# Side chains at the interface of a minibinder with Clostridial Prp

An isoleucine near the start of a helix in the ribosomal processing cysteine protease Prp, from Clostridia, marked one end of the largely helical site examined here. The starting design was a 78-residue minibinder. All structures and binding effects were computed rather than measured and, however plausible, remain predictions.

Target sequence: MTSVTFFTKSGNLSGFEITGHSGFAGSGNDILCAALSAMTSLVATVMESSGVRHTFETDENIPKALLLTKDTTRITENLLSGLYREVLELAKEYPKHIRVEKREYHKGVN

Starting binder sequence: MKRIYRFIQRIRNSEGEEKEFEVEAENLEELAEGLKEIAKEAIEFASKDIKDEELREKVGEAFERFISRAVKELAYAQ

In silico complex, binder last:
Amino acid sequence: MTSVTFFTKSGNLSGFEITGHSGFAGSGNDILCAALSAMTSLVATVMESSGVRHTFETDENIPKALLLTKDTTRITENLLSGLYREVLELAKEYPKHIRVEKREYHKGVN
Amino acid sequence: MKRIYRFIQRIRNSEGEEKEFEVEAENLEELAEGLKEIAKEAIEFASKDIKDEELREKVGEAFERFISRAVKELAYAQ
């Protein structure tokens, strides 16, 4: 099972975290993981090329990918909403392999 | 100074093989074409041991749609 959490701040998409494997046996699992990896890497590439302040962390052992934006811009909203839409559609088609949620991020609250 | 766009992705298939896909482009049109080309190659590499054509198609369409959106945002930022 791959879990994808999209973060929001004041109703605006601000980042995402992807954890786990899809749990799909064989190469089907590889395809879904490859798609998620490719789209998230492309988000980071666009943000770097556009000067959007962000952090992008990956860990192959957990596994995990985490992207957080510093600012909300037109580019961040369009990229993250587009990613959210595509991931949501894949999760609808493959609910036993991908789970998606949104979570509000509260700055300065523990 | 020429603008260089570079995208690198490493994919591992079910046999444990790894393959790196790279696009290096001097403009957004070339980047979009390169990304779409490697998308097809990466999906084929990741799925070479399965015959689930519907899965390949769904994943391919999702990535191609997202490539188009990503390039549009780069164009807007220019």

Each variant was made from the working design, the best so far, and compared with it. Mutated residues belong to the binder, and the residues they touched belong to Prp.

## The first strand and second helix

The first variant had tyrosine in place of Phe7, glutamate in place of Ile11 and methionine in place of Leu55. Phe7 had rested on Ser41, Leu42 and Thr45, Ile11 on Ala34, and Leu55 on Gly28, Ile31, Leu32 and Tyr94. When these mutations were modeled, the stability of the complex was essentially unaffected, and they were not kept. Tyr7 traded Thr45 for a hydrogen bond to the Ala38 backbone, Glu11 still touched Ala34, and Met55 added His97. Most of the original packing survived, which may explain the tie.

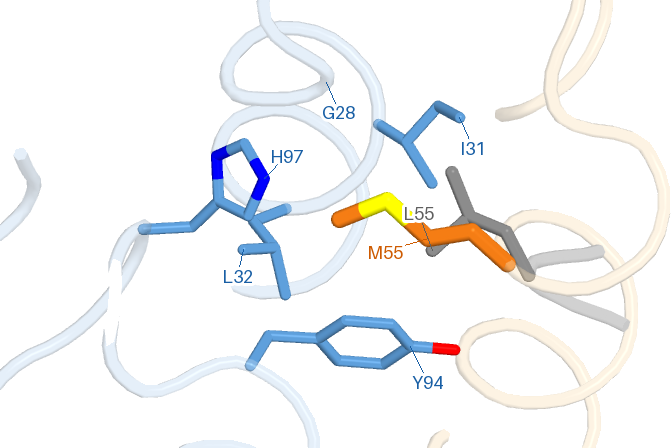
Methionine in place of Leu55 near Prp Ile31, Leu32, Tyr94 and His97, with the old side chain gray, the new one orange and target residues blue. Only one of the repeated predictions is pictured each time, with dashes for its possible hydrogen bonds; some don't hold up in repeat predictions, and the text doesn't count them.

Next came glutamine in place of Arg65, valine in place of Ile67 and aspartate in place of Ala77. Arg65 had formed a salt bridge with Glu86, Ile67 had grazed Leu42, and Ala77 had sat against Ser50. This variant was predicted to bind much more weakly than the working design. Val67 packed on Leu42, but neutral Gln65 lost the salt bridge and Asp77 put a charge against nonpolar Ile75. Either of the latter changes could have been costly.

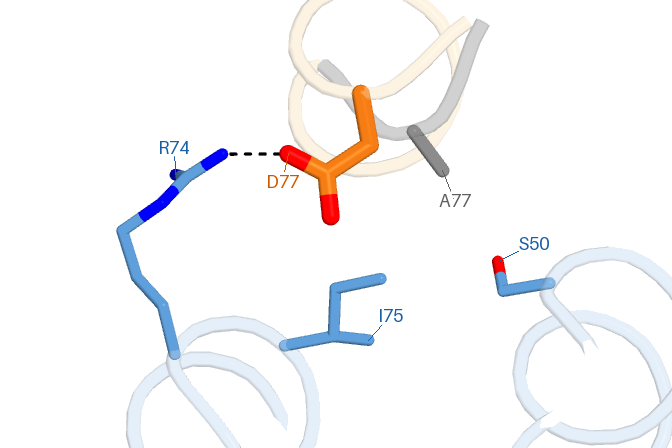
Aspartate in place of Ala77, with Prp Ser50, Arg74 and Ile75.

Isoleucine in place of Tyr5 was combined with tyrosine in place of Gln9 and glutamate in place of Leu74. Tyr5 had no stable partner, Gln9 had touched Ala38 and hydrogen-bonded to the Ala34 backbone, and Leu74 had covered Val46. The expected effect on affinity was detrimental. Ile5 reached Ser49, but Tyr9 kept only Ala38 and Glu74 merely brushed Ile75. The lost hydrogen bond and hydrophobic cover probably outweighed the gain.

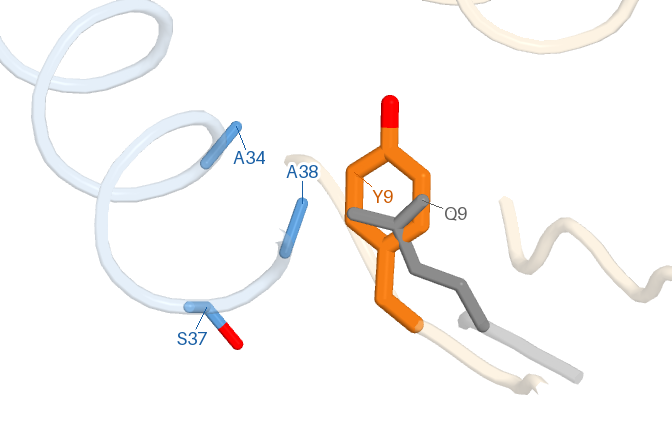
Tyrosine in place of Gln9, with Prp Ala34, Ser37 and Ala38.

Another variant carried phenylalanine in place of Leu74, the partner of Val46, and glutamate in place of Tyr76, which had packed against and hydrogen-bonded to Arg74. Put simply, the modeled binder held its target less tightly. Yet Phe74 spread across Val46, Ser49 and Ser50, and Glu76 formed a salt bridge with Arg74. These contacts did not explain the decline, although the binder's Phe7 and Ser47 did lose packing elsewhere.

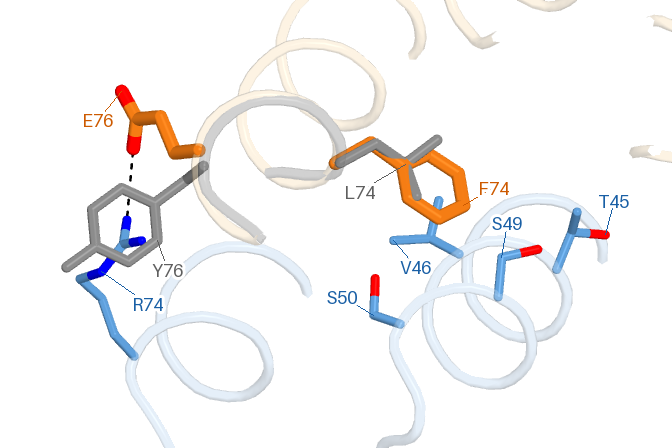
Phenylalanine in place of Leu74 and glutamate in place of Tyr76, with Prp Val46, Ser49, Ser50 and Arg74.

## The hydrophobic center and its surroundings

Tyrosine was introduced in place of both Ile11, which had touched Ala34, and Phe66, which had nestled among Met39, Leu42, Val43, Leu79, Gly82 and Leu83. In the presence of these mutations, predicted binding appeared diminished. Tyr11 added Ala38, while Tyr66 kept the old contacts, added Glu86 and hydrogen-bonded to the Leu79 backbone. Burying a hydroxyl in so nonpolar a pocket may have cost more than that bond repaid, though Tyr11 could also have contributed.

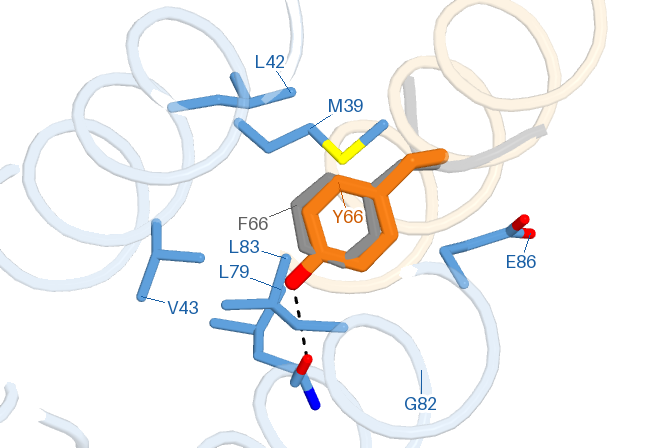
Tyrosine in place of Phe66, with Prp Met39, Leu42, Val43, Leu79 and Leu83.

Glycine in place of Ile50 was paired with methionine in place of Phe63. Ile50, in a loop, had touched Ser27 and Ile31, and Phe63 had lain over Ala38 and Met39. The computed result was read as a probable gain in affinity, and this variant became the working design. Gly50 made no lasting contact, while Met63 settled on Ala35 and Met39. The binder's Arg56, Ala62 and Ile67 gained packing on Prp Ile31, Glu86 and Leu42, respectively. A flexible methionine or a freer loop may have let the second helix seat more closely.

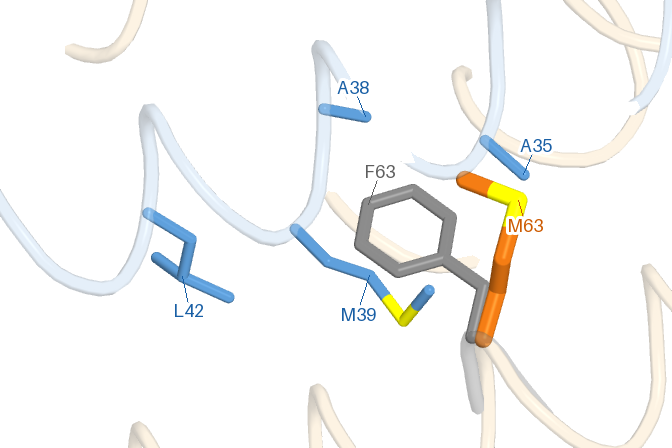
Methionine in place of Phe63, with Prp Ala35, Ala38, Met39 and Leu42.

The following variant had leucine in place of Val59, which had touched Ile31, and serine in place of Glu73. That glutamate had formed a salt bridge with Arg74, hydrogen-bonded to Asn78 and packed on Asn78 and Leu79. When the pair was modeled, the complex was destabilized. Leu59 added Leu32, Ala35 and Leu90, but Ser73 retained only Leu79. Serine was presumably too short to sustain the polar contacts.

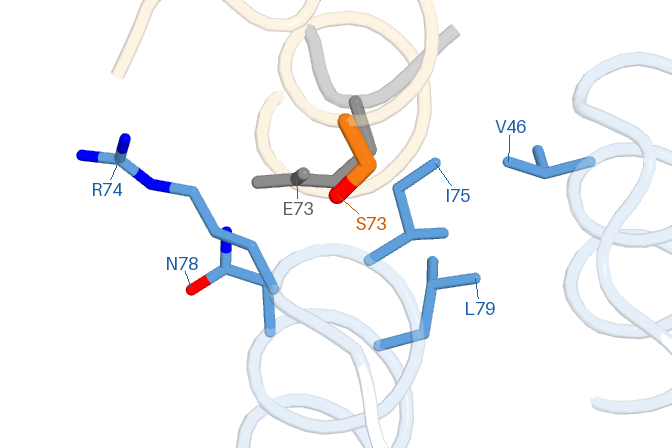
Serine in place of Glu73, with Prp Arg74, Asn78 and Leu79.

Isoleucine in place of Phe66, the occupant of the nonpolar pocket, was tried with valine in place of Leu74, which by then rested on Ser49. Far weaker binding than that of the working design was expected. Ile66 touched Glu86 but gave up Met39, Val43 and Leu79, and Val74 only grazed Ser50 and Ile75. Both smaller, β-branched side chains likely left space unfilled, and neither favors a helix as much as leucine does.

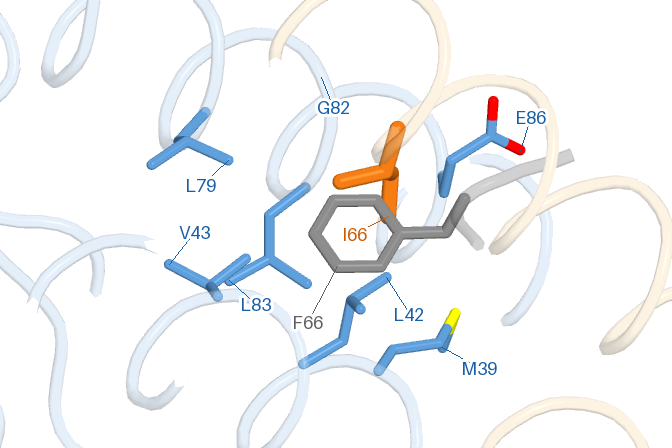
Isoleucine in place of Phe66, with Prp Met39, Leu42, Val43, Leu79 and Leu83.

## The rim and the helical face

Leucine in place of Lys48, which had no regular partner, accompanied lysine in place of Tyr76, which had leaned on Arg74. No appreciable effect on affinity was expected, and the working design stood. Leu48 brushed Ser27 and Asp30, and Lys76 brushed Asn78. Both positions seemed too peripheral to matter much.

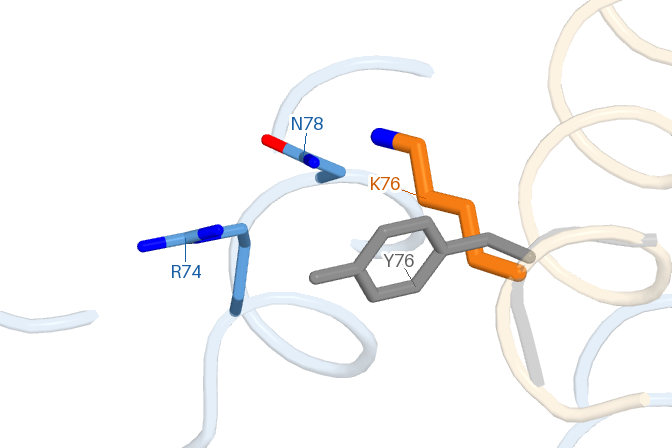
Lysine in place of Tyr76, with Prp Arg74 and Asn78.

Isoleucine in place of Ala70 was then combined with valine in place of Leu74. The old residues had touched Leu42 and Ser49, respectively. In plain terms, the binder was predicted to stick far less tightly. Ile70 moved from Leu42 to Leu79, Val74 met Val46 and Leu79, and the binder's Ala62, Ile67 and Glu73 lost packing. Added bulk at position 70 may have displaced the helix, but valine at 74 had also appeared in an earlier steep decline.

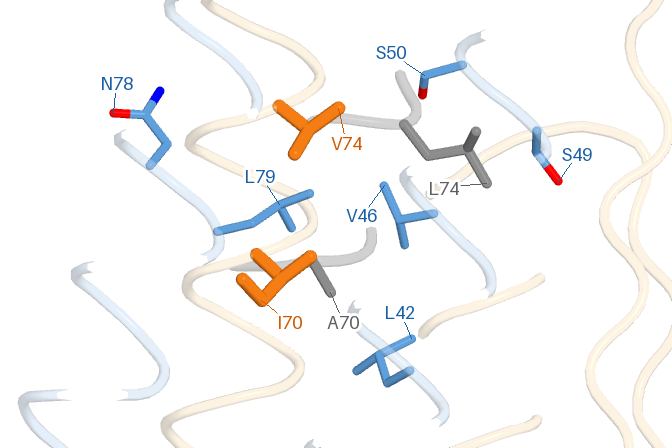
Isoleucine in place of Ala70 and valine in place of Leu74, with Prp Leu42, Val46, Ser49 and Leu79.

A further variant had leucine in place of Phe7, tyrosine in place of Ala46 and histidine in place of Lys58. Phe7 had covered Ser41 and Leu42, Ala46 had touched Asp30 and Ile31, and Lys58 had lain along Tyr94 and formed a salt bridge with Glu93. With these mutations present, modeled binding appeared reduced. Tyr46 added Ala34, but Leu7 touched only Thr45 and His58 kept only its packing on Glu93. Losing the ring's cover of Leu42, the salt bridge or both could account for this.

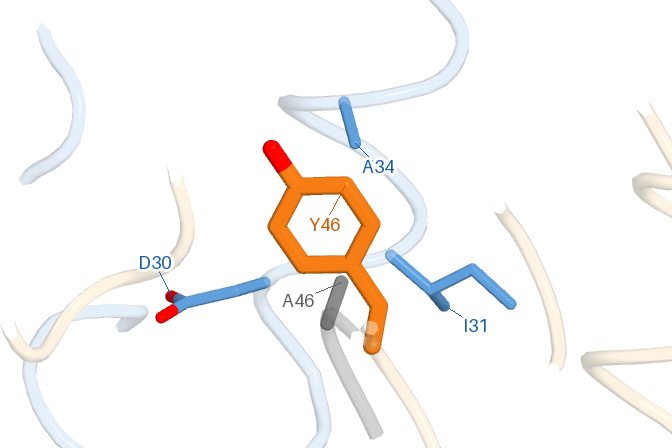
Tyrosine in place of Ala46, with Prp Asp30, Ile31 and Ala34.

Glutamate in place of Ala62 was tested with tyrosine in place of Ala77. Ala62 had faced Glu86 and Leu90, and Ala77 had faced Ser50. The prediction pointed to a large loss in affinity. Glu62 lay close to Glu86 and Glu89, and Tyr77 extended to Ile75. Repulsion between carboxylates was a likely cause, despite new salt bridges from the binder's Lys58 and Arg65 to Prp Glu89. Crowding at position 77 may have added to it.

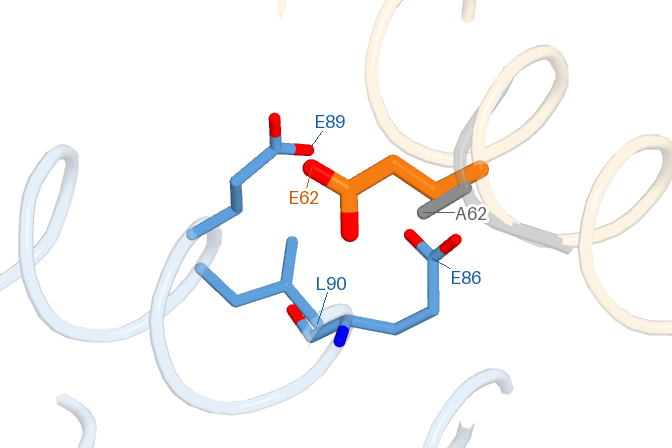
Glutamate in place of Ala62, with Prp Glu86, Glu89 and Leu90.

## The C-terminal half of the second helix

Isoleucine in place of Phe66 returned alongside proline in place of Leu74 and glutamine in place of Tyr76. The old residues had engaged the nonpolar pocket, Ser49 and Arg74, respectively. When this set was modeled, the complex was strongly destabilized. The binder shifted on the target, Ile66 held only Leu42, Leu83 and Glu86, and neither Pro74 nor Gln76 found a stable partner. Proline probably disrupted the helix, compounding an underfilled pocket.

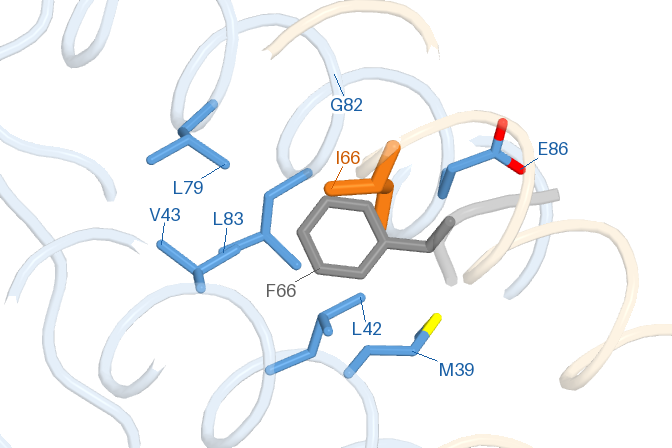
Isoleucine in place of Phe66, with Prp Met39, Leu42, Leu83 and Glu86.

Arginine in place of Asp52 was paired with histidine in place of Ala70. Asp52 had hydrogen-bonded to Ser27, and Ala70 had sat on Leu42. The variant was expected to bind much more weakly than the working design. Arg52 lay on Ile31, while His70 hydrogen-bonded to Asn78 and touched Gly82. The binder again changed position, and its Phe7 left Prp Leu42, suggesting that histidine did not fit the space alanine had occupied.

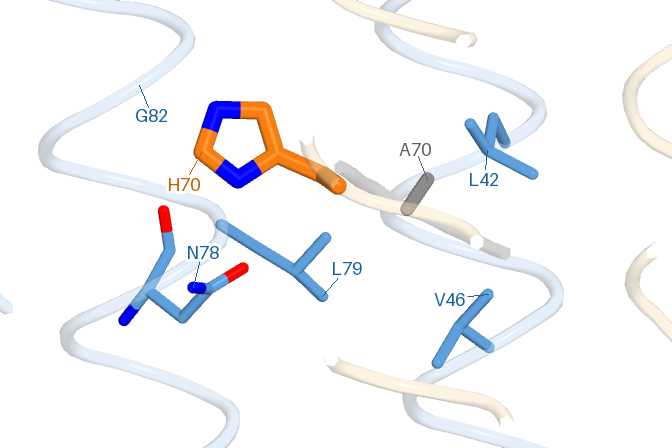
Histidine in place of Ala70, with Prp Leu42, Asn78 and Gly82.

## The strand, the loops and the helix ends

Histidine in place of Gln9 came with methionine in place of Leu55 and lysine in place of Arg56. Gln9 had engaged Ala38 and the Ala34 backbone, Leu55 had touched Gly28, Ile31, Leu32 and Tyr94, and Arg56 had touched Ile31. The predicted effect on affinity was beneficial, and all three mutations were carried forward. Met55 and Lys56 kept the same partners, whereas His9 packed on Ser37, Ala38 and Ser41 and hydrogen-bonded to Ser37 and the Ala38 backbone. A compact polar ring suited to this serine-lined surface was the likeliest explanation, though it was not tested alone.

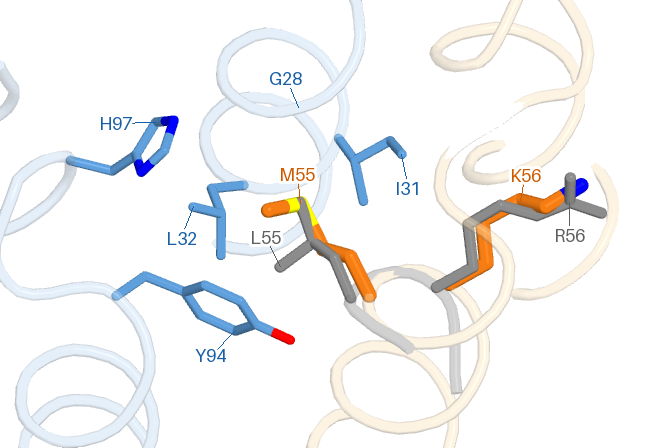
Methionine in place of Leu55 and lysine in place of Arg56, with Prp Gly28, Ile31, Leu32 and Tyr94.

Leucine in place of Ser14 was combined with isoleucine in place of Ala42. Ser14 had touched Phe24 and hydrogen-bonded to Asp30 and the Gly23 backbone, while Ala42 had no consistent contact. Put simply, the modeled binder gripped more tightly, and this variant became the working design. Leu14 lay against Ala25, Asn29 and Asp30, and Ile42 reached Ala34. The added packing apparently outweighed hydrogen bonds that water may have competed for.

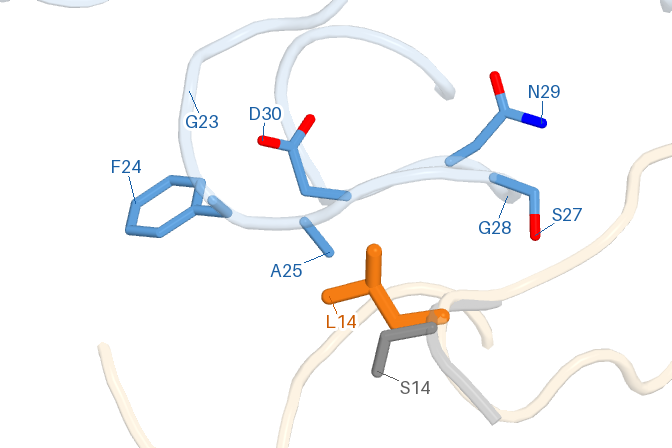
Leucine in place of Ser14, with Prp Gly23, Phe24, Ala25, Asn29 and Asp30.

Glutamate in place of Ile8, which had grazed Ser41, was tried with threonine in place of Tyr76, which had rested on Arg74. In their presence, predicted binding appeared unaffected, and neither was retained. Glu8 still just reached Ser41, and Thr76 had no regular partner, again suggesting that the tyrosine contributed little.

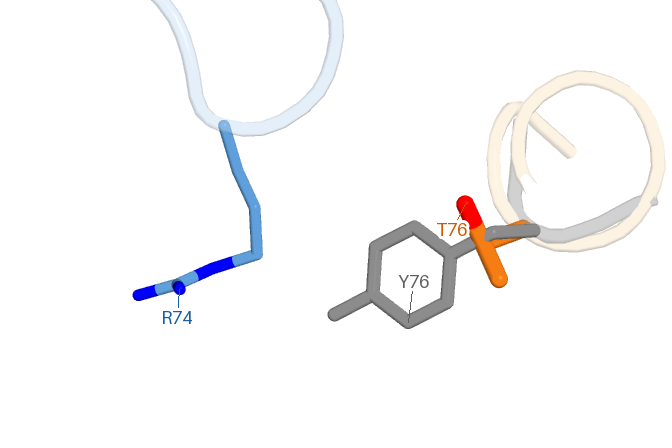
Threonine in place of Tyr76, with Prp Arg74.

Tyrosine in place of Phe7 was revisited with aspartate in place of Ala70. Phe7 had covered Ser41, Leu42 and Thr45, and Ala70 had also touched Leu42. The computed outcome was read as a severe loss in affinity. Tyr7 kept its packing and hydrogen-bonded to the Ala38 backbone. Asp70 moved to Gly82 and formed a salt bridge with Arg85, but lay near like-charged Glu86, and the binder's Glu73 left Prp Asn78 and Leu79. Since Tyr7 had been tolerated earlier, aspartate was the more probable cause.

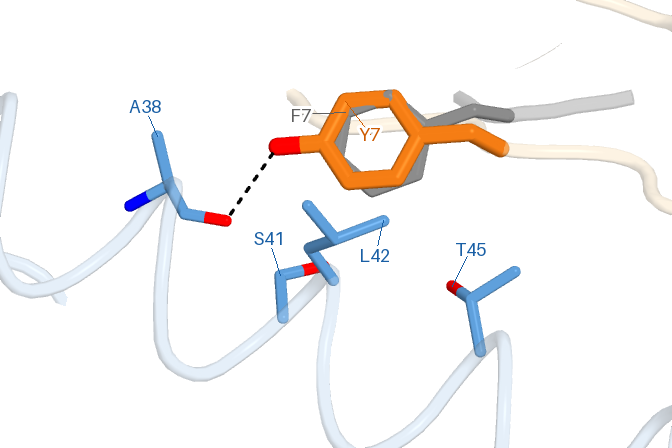
Tyrosine in place of Phe7, with Prp Ala38, Ser41, Leu42 and Thr45.

Aspartate in place of Glu73 was paired with valine in place of Gln78. Glu73 had hydrogen-bonded to Asn78 and packed on it and Leu79, while the binder's terminal glutamine had no stable contact. When these mutations were modeled, the complex became less stable, and they were set aside. Val78 likewise found no partner, and Asp73 kept only its packing on Asn78. As with serine, the shorter side chain seemed to lack the necessary reach.

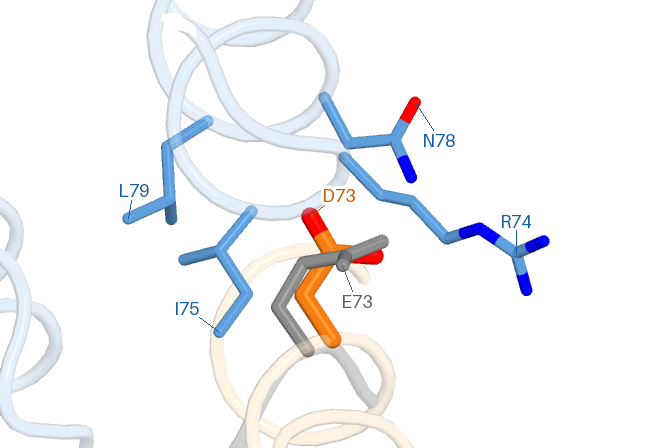
Aspartate in place of Glu73, with Prp Asn78 and Leu79.

## The interface as a whole

The best design added His9, Leu14, Ile42, Gly50, Met55, Lys56 and Met63 to the starting binder. It was predicted to bind far better than the start, with a confidently modeled interface.

Final binder sequence: MKRIYRFIHRIRNLEGEEKEFEVEAENLEELAEGLKEIAKEIIEFASKDGKDEEMKEKVGEAMERFISRAVKELAYAQ

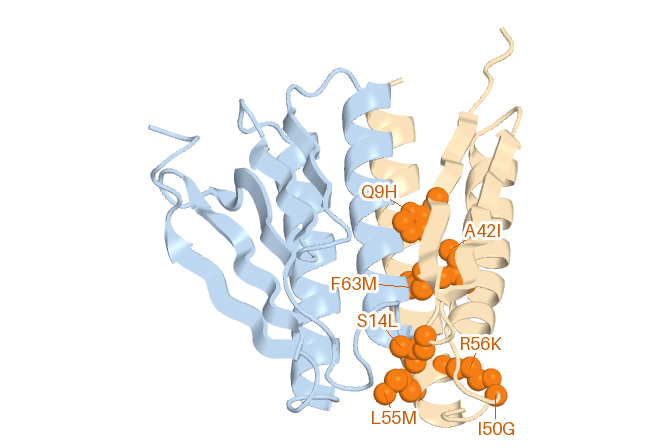
The whole final complex, with Prp pale blue, the binder pale orange and side chains that differ from the start shown as orange spheres.

Because mutations were made in groups, individual preferences remained inferences. At the center, the predictions favored phenylalanine at binder position 66, in the pocket formed by Prp Met39, Leu42, Val43, Gly82 and Leu83. Around it they favored an aromatic ring at binder position 7, methionine at 63, leucine at 74 and small alanines at 62, 70 and 77.

Toward Prp Ile31 and the preceding loop, they favored nonpolar packing from binder positions 14, 42, 55 and 59, with glycine accepted at 50. The preferred polar residues were the binder's His9 against Prp Ser37 and Ser41, a full-length Glu73 against Prp Asn78, and Lys58 and Arg65 opposite Prp Glu93 and Glu86. Binder positions 8, 48 and 76 appeared permissive.

The predictions disfavored bulk or charge at binder positions 70 and 77, an acid facing Prp Glu86, shorter side chains at binder positions 66 and 73, and proline in the second helix. New hydrogen bonds and salt bridges did not appear to compensate when the central packing was disturbed.